A surface rich in histidine poses an awkward chemical problem for a binder. Each imidazole ring can donate or accept a hydrogen bond, or lie against a nonpolar group, and here the rings sit on a helical face among acidic, basic and aliphatic side chains. The target is a DUF7344 domain-containing protein from Natronoarchaeum, and the binder is a nanobody, numbered sequentially along its chain and not by an antibody scheme. All structures and binding effects are evaluated in silico, and none is measured.

Target sequence: MTQLSTDGLDLSPDQVYDVLGHPYRRHTLCVLHSRPGSVDLTELATAVSARCDEQTPVEVDDTERHTVLVELHHNHVPRLRSVGLVAYNPAESGAVELVGDIEPLLPTLRSEDDDLQQYRLD

Starting nanobody: EVQLVESGGGLVQTGGSLRLSCTASGSISSFDYMGWYRQVPGTQYELVAGILSSGSINYEDSVKGRFTISRDNAKNTLYLQMNSLKPEDTGMYYCAGISPTSFKLSWGQGTQVTVSS

Modelled complex:
């Protein structure tokens, strides 16, 4: 609990808690960490929605995907970008890329995710 | 296809003001999200301000307190009031939106804003 490190993130402890305080932001970081390169916003919205509802990506319907997409675009991705964790260019590819080092956050992200996921990151 | 058209750009001195307008061929109330973006050619697009149909608003940190986004559904117009302009605000400004039937931004053609020192 007291071992949450902010070294290498250049974030205050309060900023870290704010970043991790919403499931969409936590799932976004997990999805981006598990994939090389950038993730298109529509694909990210599908993956985040699937994680939130414990579904496969194929099971996510268009209405659900759209709702998550708008919230990621409007609120969550900009918050992550403002603290230097992701890059996002909505006009070109619409893709989101992890650019910050989130290794200090992984113990917390995995702890939150273990009760909701069956597979491991290898 | 809904078309978005920006206007109100121009040349202005540092410290000046401009008001950008964006109109749609359909109703702007059909968008769940609308926003203003800017780009200096050869660089990435930057979100300047966004507004949800719920009324929730976000601003890029560098424009907070200087720019105001608003939507007037009766006039079918999205606005960006830009005050206290700086040379670094120079760029092409675009209106864009996301609707329930679209997973990508629908973009306008842009309007040029140039802030001289």
């Amino acid at each position: 609990m007291t071992q949450l490190s902010t070294d290498g993130l250049d974030l205050s402890p309060d900023q870290v808690y704010d970043v991790l305080g919403h499931p969409y932001r936590r799932h976004t970081l997990c999805v981006l960490h598990s994939r090389p390169g950038s993730v298109d916003l529509t694909e990210l919205a599908t993956a985040v929605s699937a994680r939130c509802d414990e579904q496969t990506p194929v099971e996510v319907d268009d209405t659900e995907r759209h709702t998550v997409l708008v919230e990621l675009h409007h609120n969550h991705v900009p918050r992550l970008r403002s603290v230097g964790l992701v890059a996002y260019n909505p006009a070109e590819s619409g893709a989101v890329e992890l650019v910050g080092d989130i290794e200090p956050l992984l113990p917390t992200l995995r702890s939150e995710d273990d009760d909701l996921q069956q597979y491991r990151l290898d | 296809e809904v078309q978005l058209v920006e206007s109100g750009g121009g040349l202005v001195q540092t410290g000046g003001s401009l008001r950008l307008s964006c109109t749609a061929s359909g109703s702007i109330s059909s968008f769940d999200y609308m926003g203003w973006y800017r780009q200096v050619p050869g660089t990435q697009y930057e979100l300047v301000a966004g507004i949800l149909s719920s009324g929730s608003i976000n601003y890029e940190d560098s424009v907070k307190g200087r720019f105001t986004i608003s939507r007037d559904n009766a006039k079918n117009t999205l606005y960006l009031q830009m005050n206290s302009l700086k040379p670094e605000d120079t760029g092409m400004y675009y209106c864009a939106g996301i609707s329930p039937t679209s997973f990508k931004l629908s973009w306008g053609q842009g309007t040029q804003v140039t802030v001289s020192s």

In the starting model, the nanobody's CDR1 and CDR3 meet target His66 and His73, while CDR2 gathers around target His74. Framework residues reach target Arg81 and the stretch from Asn89 to Ala91. Each mutant is compared with the baseline, the best design up to that point.

The first mutant changes glycine 50 to alanine, leucine 52 to tryptophan and asparagine 58 to arginine, all in CDR2. Gly50 grazes target His74, Leu52 rests against it, and Asn58 both contacts it and hydrogen-bonds to its backbone. Once these substitutions are in the sequence, predicted affinity is lower. No reliable pose emerges. Three larger side chains may crowd the histidine, but their effects cannot be separated.

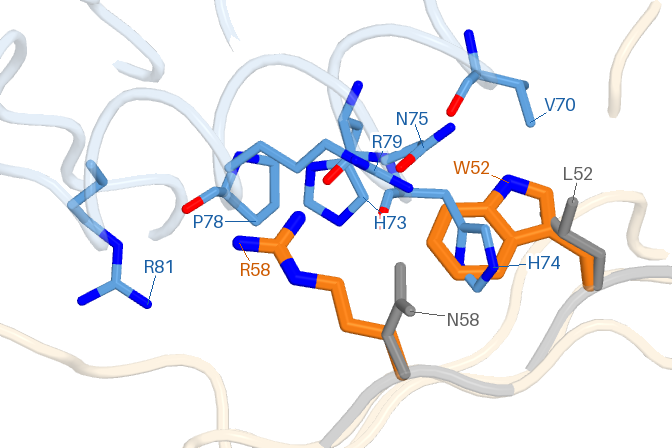
Leucine 52 to tryptophan and asparagine 58 to arginine, overlaid on the earlier pose near target His73, His74 and Asn75, with old side chains gray, new ones orange and target residues blue. Dashes in these pictures mark polar contacts in a single prediction; the text counts only contacts that most of the models share.

The next mutant changes only asparagine 58 to threonine, at the residue bonded to the backbone of target His74. This CDR2 substitution is predicted to weaken binding. Its placement on the target is uncertain, so no contact accounts for the loss.

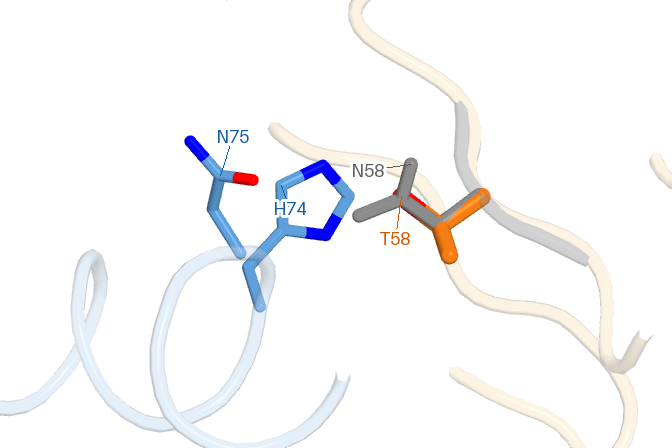
Asparagine 58 to threonine, overlaid on the earlier pose beside target His74 and Asn75.

Isoleucine 57 to phenylalanine alters a CDR2 residue that only brushes target His74. With this substitution, binding drops, per the model. The complex is not reliably placed, and an aromatic ring may simply be too bulky here.

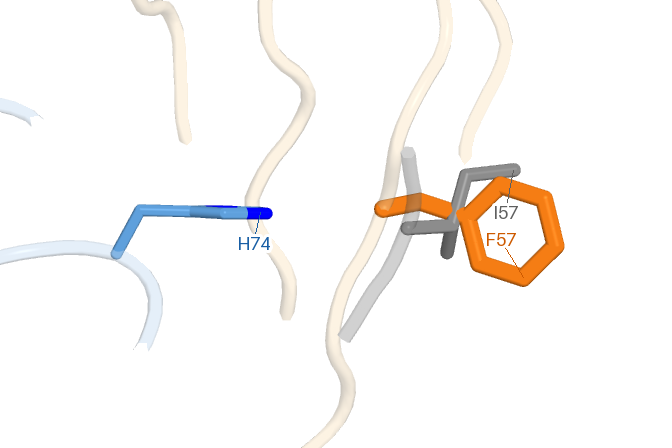
Isoleucine 57 to phenylalanine, near target His74.

Leucine 52 to lysine replaces the nonpolar CDR2 side chain lying against target His74. Once lysine is in the sequence, predicted affinity is higher, and this mutant becomes the baseline. Lys52 lies along target Val70 and His74 and forms a salt bridge with Glu71. Its methylene chain probably stands in for leucine while its amine reaches the acid. Elsewhere, binder Glu46 pairs with target Arg81, binder Leu47 meets target Pro78 and binder Tyr33 meets target Val70, although binder Tyr33 and Tyr37 lose their hydrogen bonds to target His73.

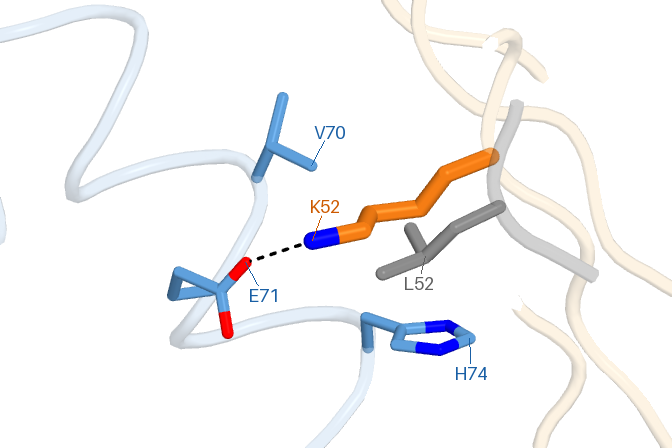
Leucine 52 to lysine, with target Val70, Glu71 and His74.

Asparagine 58 to threonine is now combined with leucine 105 to tryptophan. Asn58 bonds to the backbone of target His74, and Leu105 in CDR3 sits against target His73 and Pro90. This pair of substitutions is predicted to weaken binding greatly. No dependable pose is available, and neither change can be blamed individually.

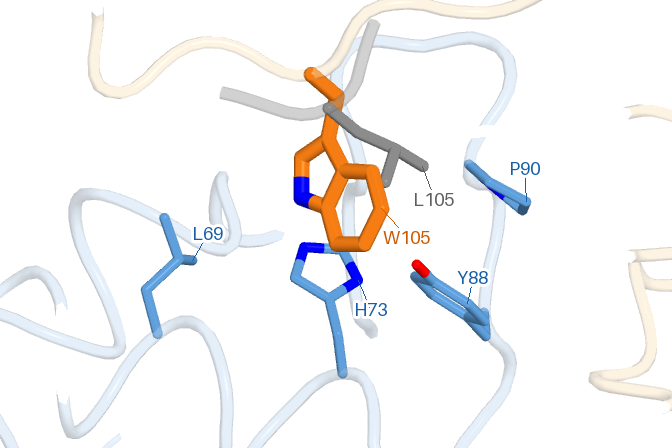
Leucine 105 to tryptophan, overlaid on the earlier pose near target Leu69, His73, Tyr88 and Pro90.

Tyrosine 33 to leucine removes a CDR1 ring that covers target Val70, His73 and His74. With leucine in place, modelled binding drops. Leu33 touches the same residues, and binder Tyr37 even regains its hydrogen bond to target His73, so the contacts alone do not explain the result. A flat ring may fit against the histidines better than a branched chain.

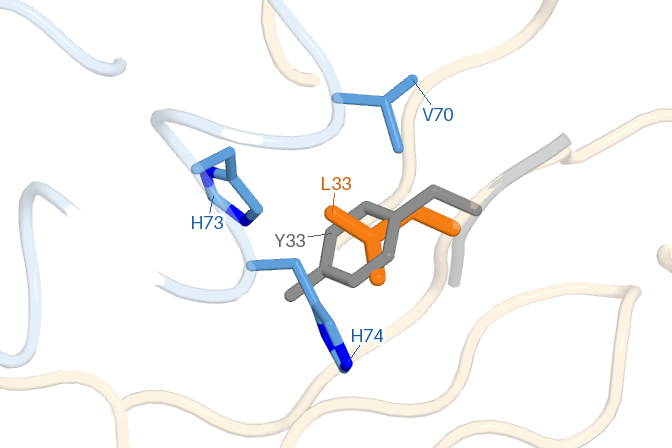
Tyrosine 33 to leucine, with target Val70, His73 and His74.

The next mutant carries serine 56 to aspartate, isoleucine 57 to threonine and leucine 105 to tryptophan. In the baseline, Ser56 and Ile57 only skim target His74, while Leu105 contacts target His73 and Pro90. Once all three are in the sequence, predicted affinity is much higher, and they pass into the baseline together. Asp56 hydrogen-bonds to His74, Thr57 remains peripheral, and Trp105 lies against His73. Binder Tyr33 gains a hydrogen bond to His74, and binder Tyr37 again bonds to and rests on His73, while binder Leu47, Ile98 and Phe103 give up some contact. A carboxylate and an indole are both plausible partners for imidazole, but no single substitution can be credited.

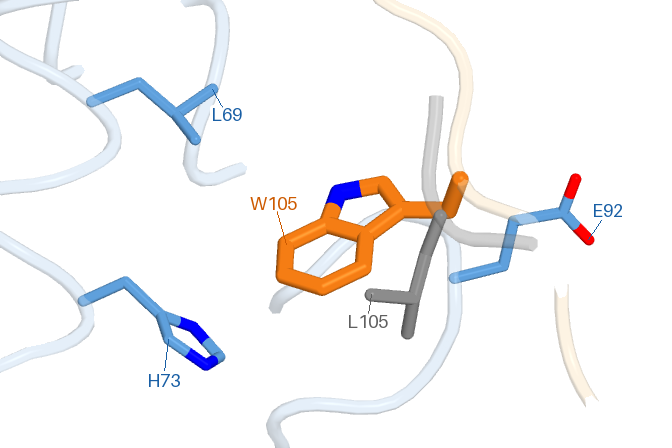
Leucine 105 to tryptophan, with the earlier binder overlaid on the new pose near target Leu69, His73 and Glu92.

Tyrosine 33 to leucine returns alongside serine 99 to leucine. Tyr33 now bonds to target His74 as well as covering Val70 and both neighboring histidines, whereas Ser99 has only a glancing contact with target His66. These CDR1 and CDR3 substitutions are predicted to weaken binding sharply. The pose is unresolved. Leu33 is already unfavorable alone and cannot make that hydrogen bond, but Leu99 may also contribute.

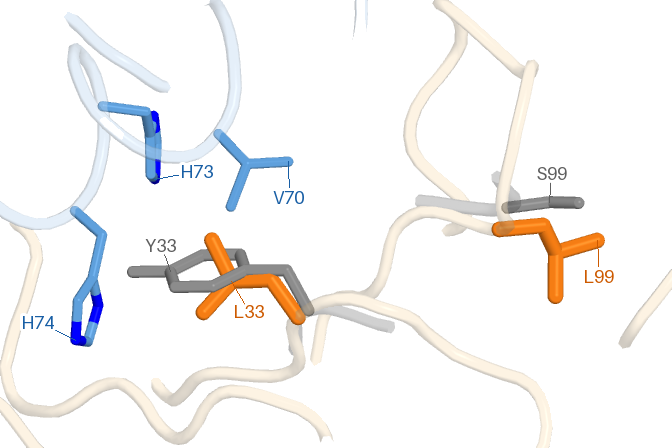
Tyrosine 33 to leucine and serine 99 to leucine, with target Val70, His73 and His74.

Asparagine 58 to threonine is tested on the present baseline, where Asn58 still contacts target His74 and bonds to its backbone. Binding holds about steady, per the model, and the baseline keeps asparagine. Thr58 reproduces both interactions. Since the same substitution is unfavorable in the starting design, its effect appears to depend on the surrounding residues.

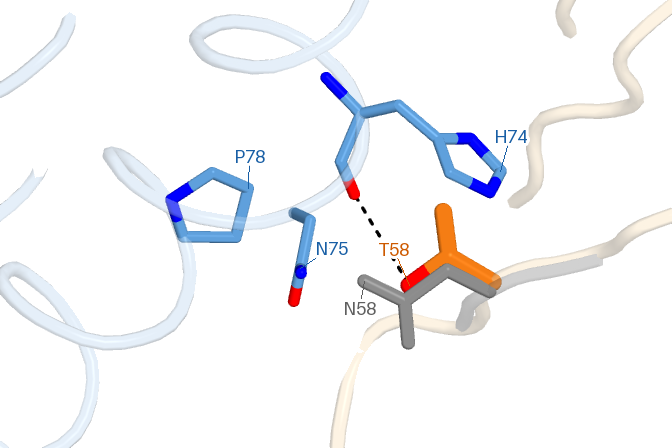
Asparagine 58 to threonine, with target His74, Asn75 and Pro78.

Lysine 52 to arginine exchanges the residue that lies on target Val70 and His74 and pairs with Glu71. Once arginine is in the sequence, predicted affinity is much lower. The model cannot place this mutant with confidence. Positive charge is evidently not sufficient, and the broad guanidinium group may fit poorly where a slender lysine lies.

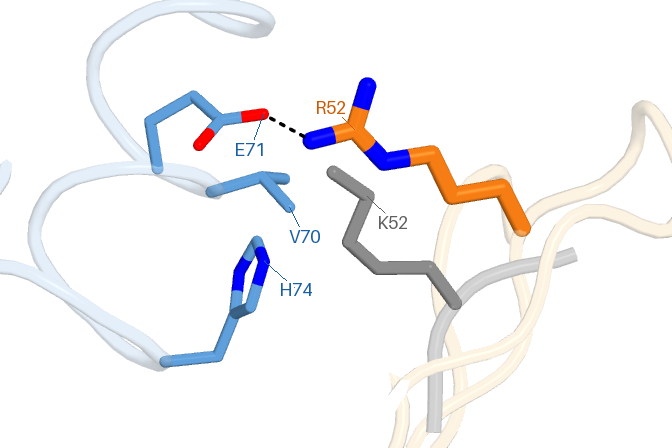
Lysine 52 to arginine, with target Val70, Glu71 and His74.

Tyrosine 33 to valine and aspartate 56 to asparagine alter two hydrogen-bond partners of target His74, the first of which also covers Val70 and His73. This CDR1 and CDR2 combination is predicted to weaken binding severely. No trustworthy pose results. Loss of the ring, loss of the charge or both could be responsible.

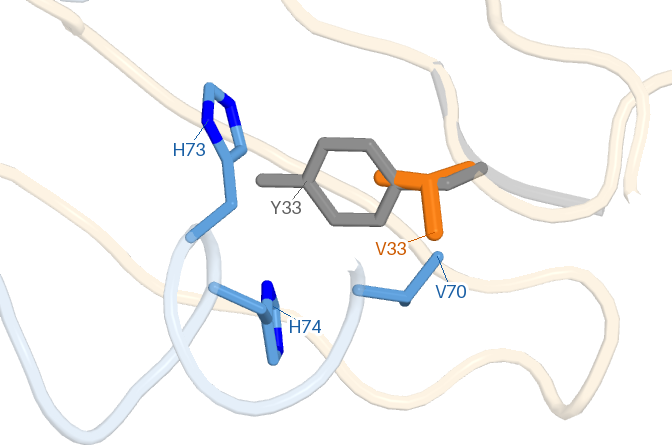
Tyrosine 33 to valine, overlaid on the earlier pose beside target Val70, His73 and His74.

Tyrosine 33 to lysine puts a flexible cation in place of the ring spanning target Val70, His73 and His74. Modelled binding drops steeply, and the binder has no well-defined position. Lysine probably cannot supply the broad face that tyrosine offers, and its charge may be costly to bury.

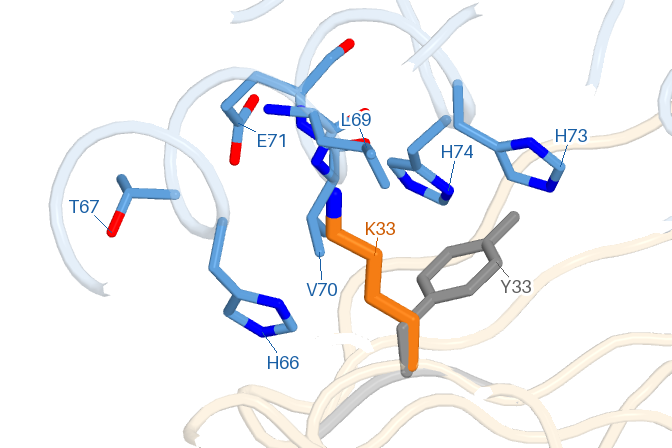
Tyrosine 33 to lysine, overlaid on the earlier pose near target Val70, Glu71, His73 and His74.

Serine 54 to aspartate and aspartate 56 to serine shift a negative charge along CDR2. Ser54 has no persistent target contact, and Asp56 hydrogen-bonds to target His74. Once the residues are swapped, predicted affinity is much lower. Neither new side chain holds a contact with the target. The likely reading is that an acid at position 54 cannot replace one at position 56, although the two changes are not separated.

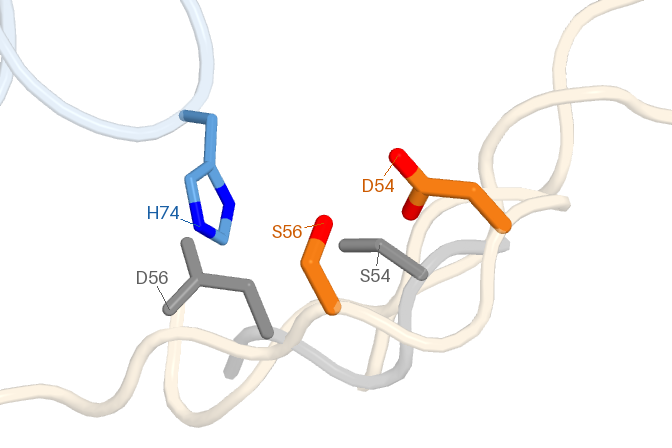
Aspartate 56 to serine and serine 54 to aspartate, near target His74.

Aspartate 32 to asparagine and phenylalanine 103 to tyrosine both concern target His66. Asp32 touches it and hydrogen-bonds to it, while Phe103 rests on it and on target Asp62. These CDR1 and CDR3 substitutions are predicted to weaken binding greatly. Without a credible pose, the removed charge and the added hydroxyl remain equally possible causes.

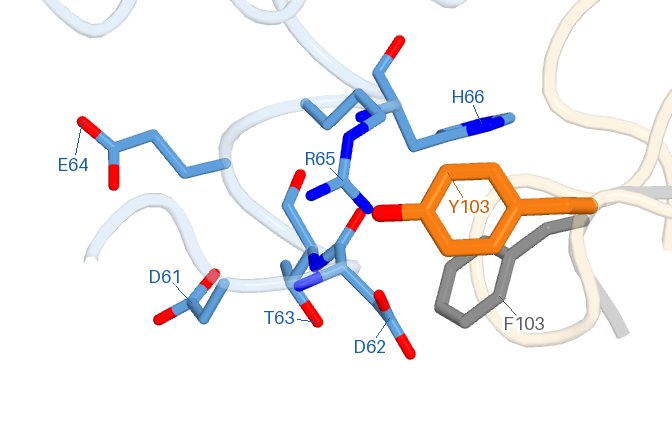
Phenylalanine 103 to tyrosine, overlaid on the earlier pose near target Asp62, Thr63 and His66.

Proline 100 to phenylalanine changes another CDR3 residue lying against target His66. Binding drops sharply, per the model, and the pose is uncertain. Proline may hold the loop in a shape that suits this histidine, or the phenyl ring may be too large.

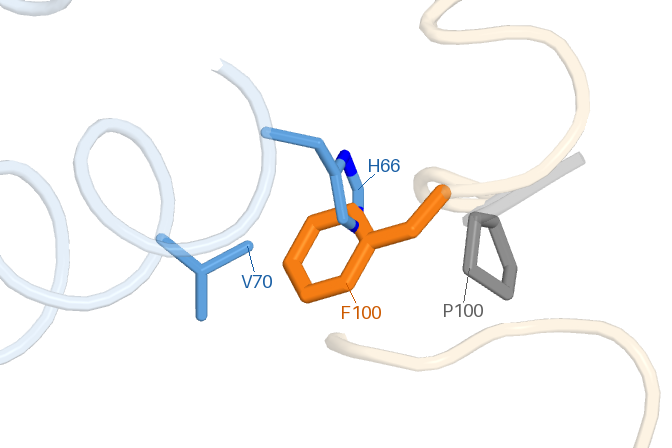
Proline 100 to phenylalanine, overlaid on the earlier pose beside target His66 and Val70.

Threonine 57 to alanine trims a CDR2 residue at the margin of target His74. Once alanine is in the sequence, predicted affinity is essentially unchanged, and the baseline keeps threonine. Ala57 is just as peripheral. Binder Asp56 loses its hydrogen bond to His74 without evident cost, which cautions against attributing the value of that aspartate to the bond alone.

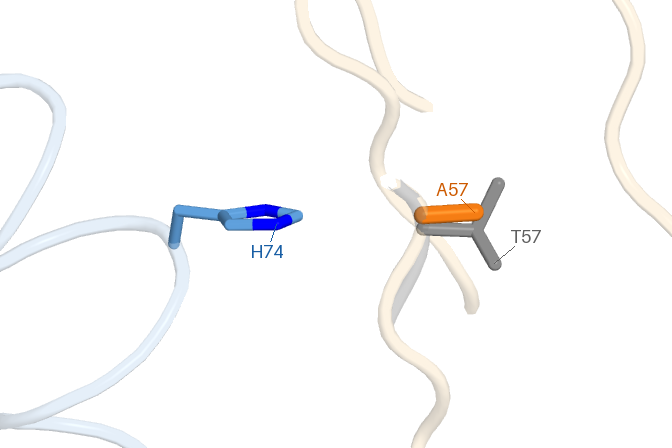
Threonine 57 to alanine, near target His74.

Serine 54 to aspartate is next paired with threonine 57 to valine. Ser54 makes no lasting target contact, and Thr57 only grazes target His74. These CDR2 substitutions are predicted to strengthen binding, and both enter the baseline. Asp54 still makes no stable contact and Val57 remains marginal, so direct contacts do not explain the gain. An effect on loop shape is possible. The result also suggests that the earlier swap suffers mainly from losing Asp56.

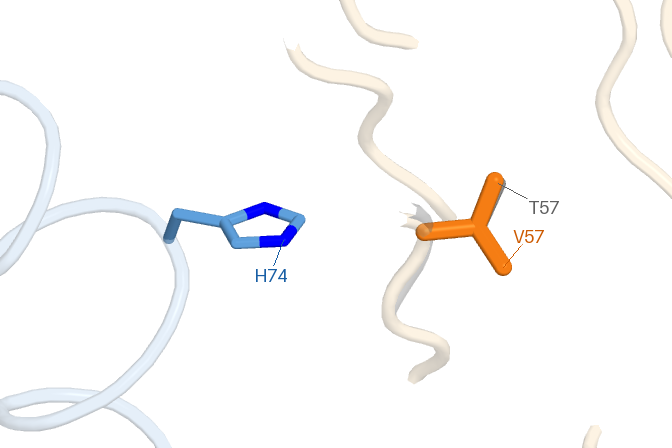
Threonine 57 to valine, near target His74.

Tyrosine 33 to tryptophan enlarges the ring that covers target Val70, His73 and His74 and bonds to His74. With tryptophan in place, modelled binding drops. Trp33 keeps all these interactions, so the contacts give no reason for the loss. Taken with the other replacements here, this suggests that the particular size and shape of tyrosine matter.

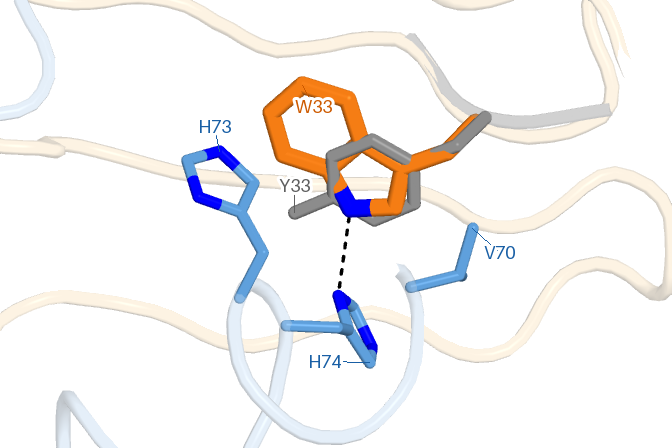
Tyrosine 33 to tryptophan, with target Val70, His73 and His74.

Glycine 50 to serine adds a side chain where CDR2 just brushes target His74. Once serine is in the sequence, predicted affinity is much lower. Ser50 hydrogen-bonds to His74, but binder Tyr33 loses its own bond to that residue and binder Tyr37 no longer rests on target His73. Binder Gln44, Glu46 and Leu47 gain contact with target Ala87, Arg81 and Pro78, respectively. Even a small side chain here appears to shift the binder away from a better fit.

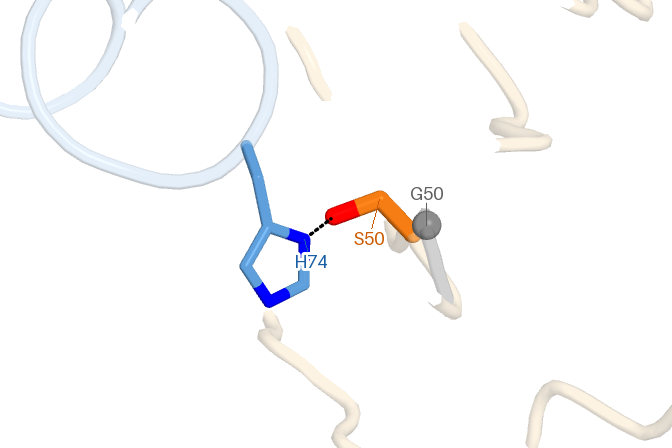
Glycine 50 to serine, beside target His74.

The best design overall is the baseline carrying Lys52, Asp54, Asp56, Val57 and Trp105. It is predicted to bind much more strongly than the starting nanobody, and its interface is modelled with confidence.

Final nanobody: EVQLVESGGGLVQTGGSLRLSCTASGSISSFDYMGWYRQVPGTQYELVAGIKSDGDVNYEDSVKGRFTISRDNAKNTLYLQMNSLKPEDTGMYYCAGISPTSFKWSWGQGTQVTVSS

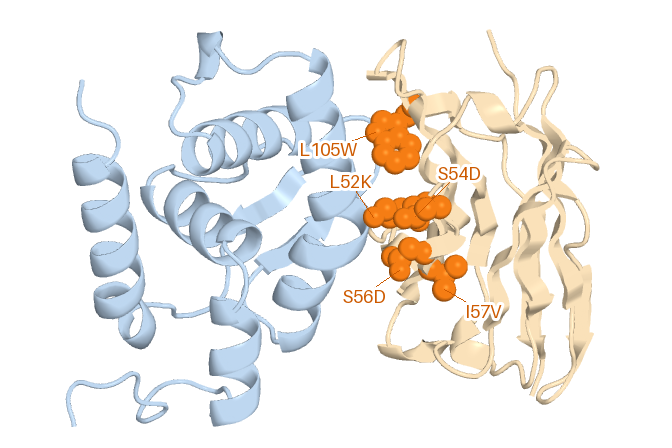
The whole final complex, with the target pale blue, the binder pale orange and side chains that differ from the start as orange spheres.

The predictions favor a binder that surrounds the target's histidines with closely fitted rings and polar groups. At target His74, they favor tyrosine at binder position 33, aspartate at 56, a small hydrogen-bonding residue at 58 and glycine at 50. Lysine at 52 lies across the same histidine and reaches target Glu71. Target His73 is met by binder Tyr33, Tyr37 and Trp105, and target His66 by binder Asp32, Ile98, Pro100 and Phe103. In the framework, Glu46 and Glu60 pair with target Arg81, while Gln44, Tyr45 and Trp107 cover target Asn89 to Ala91, although none of these positions is varied. Asp54, Asp56, Val57 and Trp105 are supported only in combinations.

The predictions disfavor every tested replacement of binder Tyr33, along with serine at 50, arginine at 52, phenylalanine at 57 or 100, and the joint change of Asp32 and Phe103. On this surface, neither a chemically similar side chain nor a new hydrogen bond ensures better predicted binding, and fit around the histidines appears to matter more.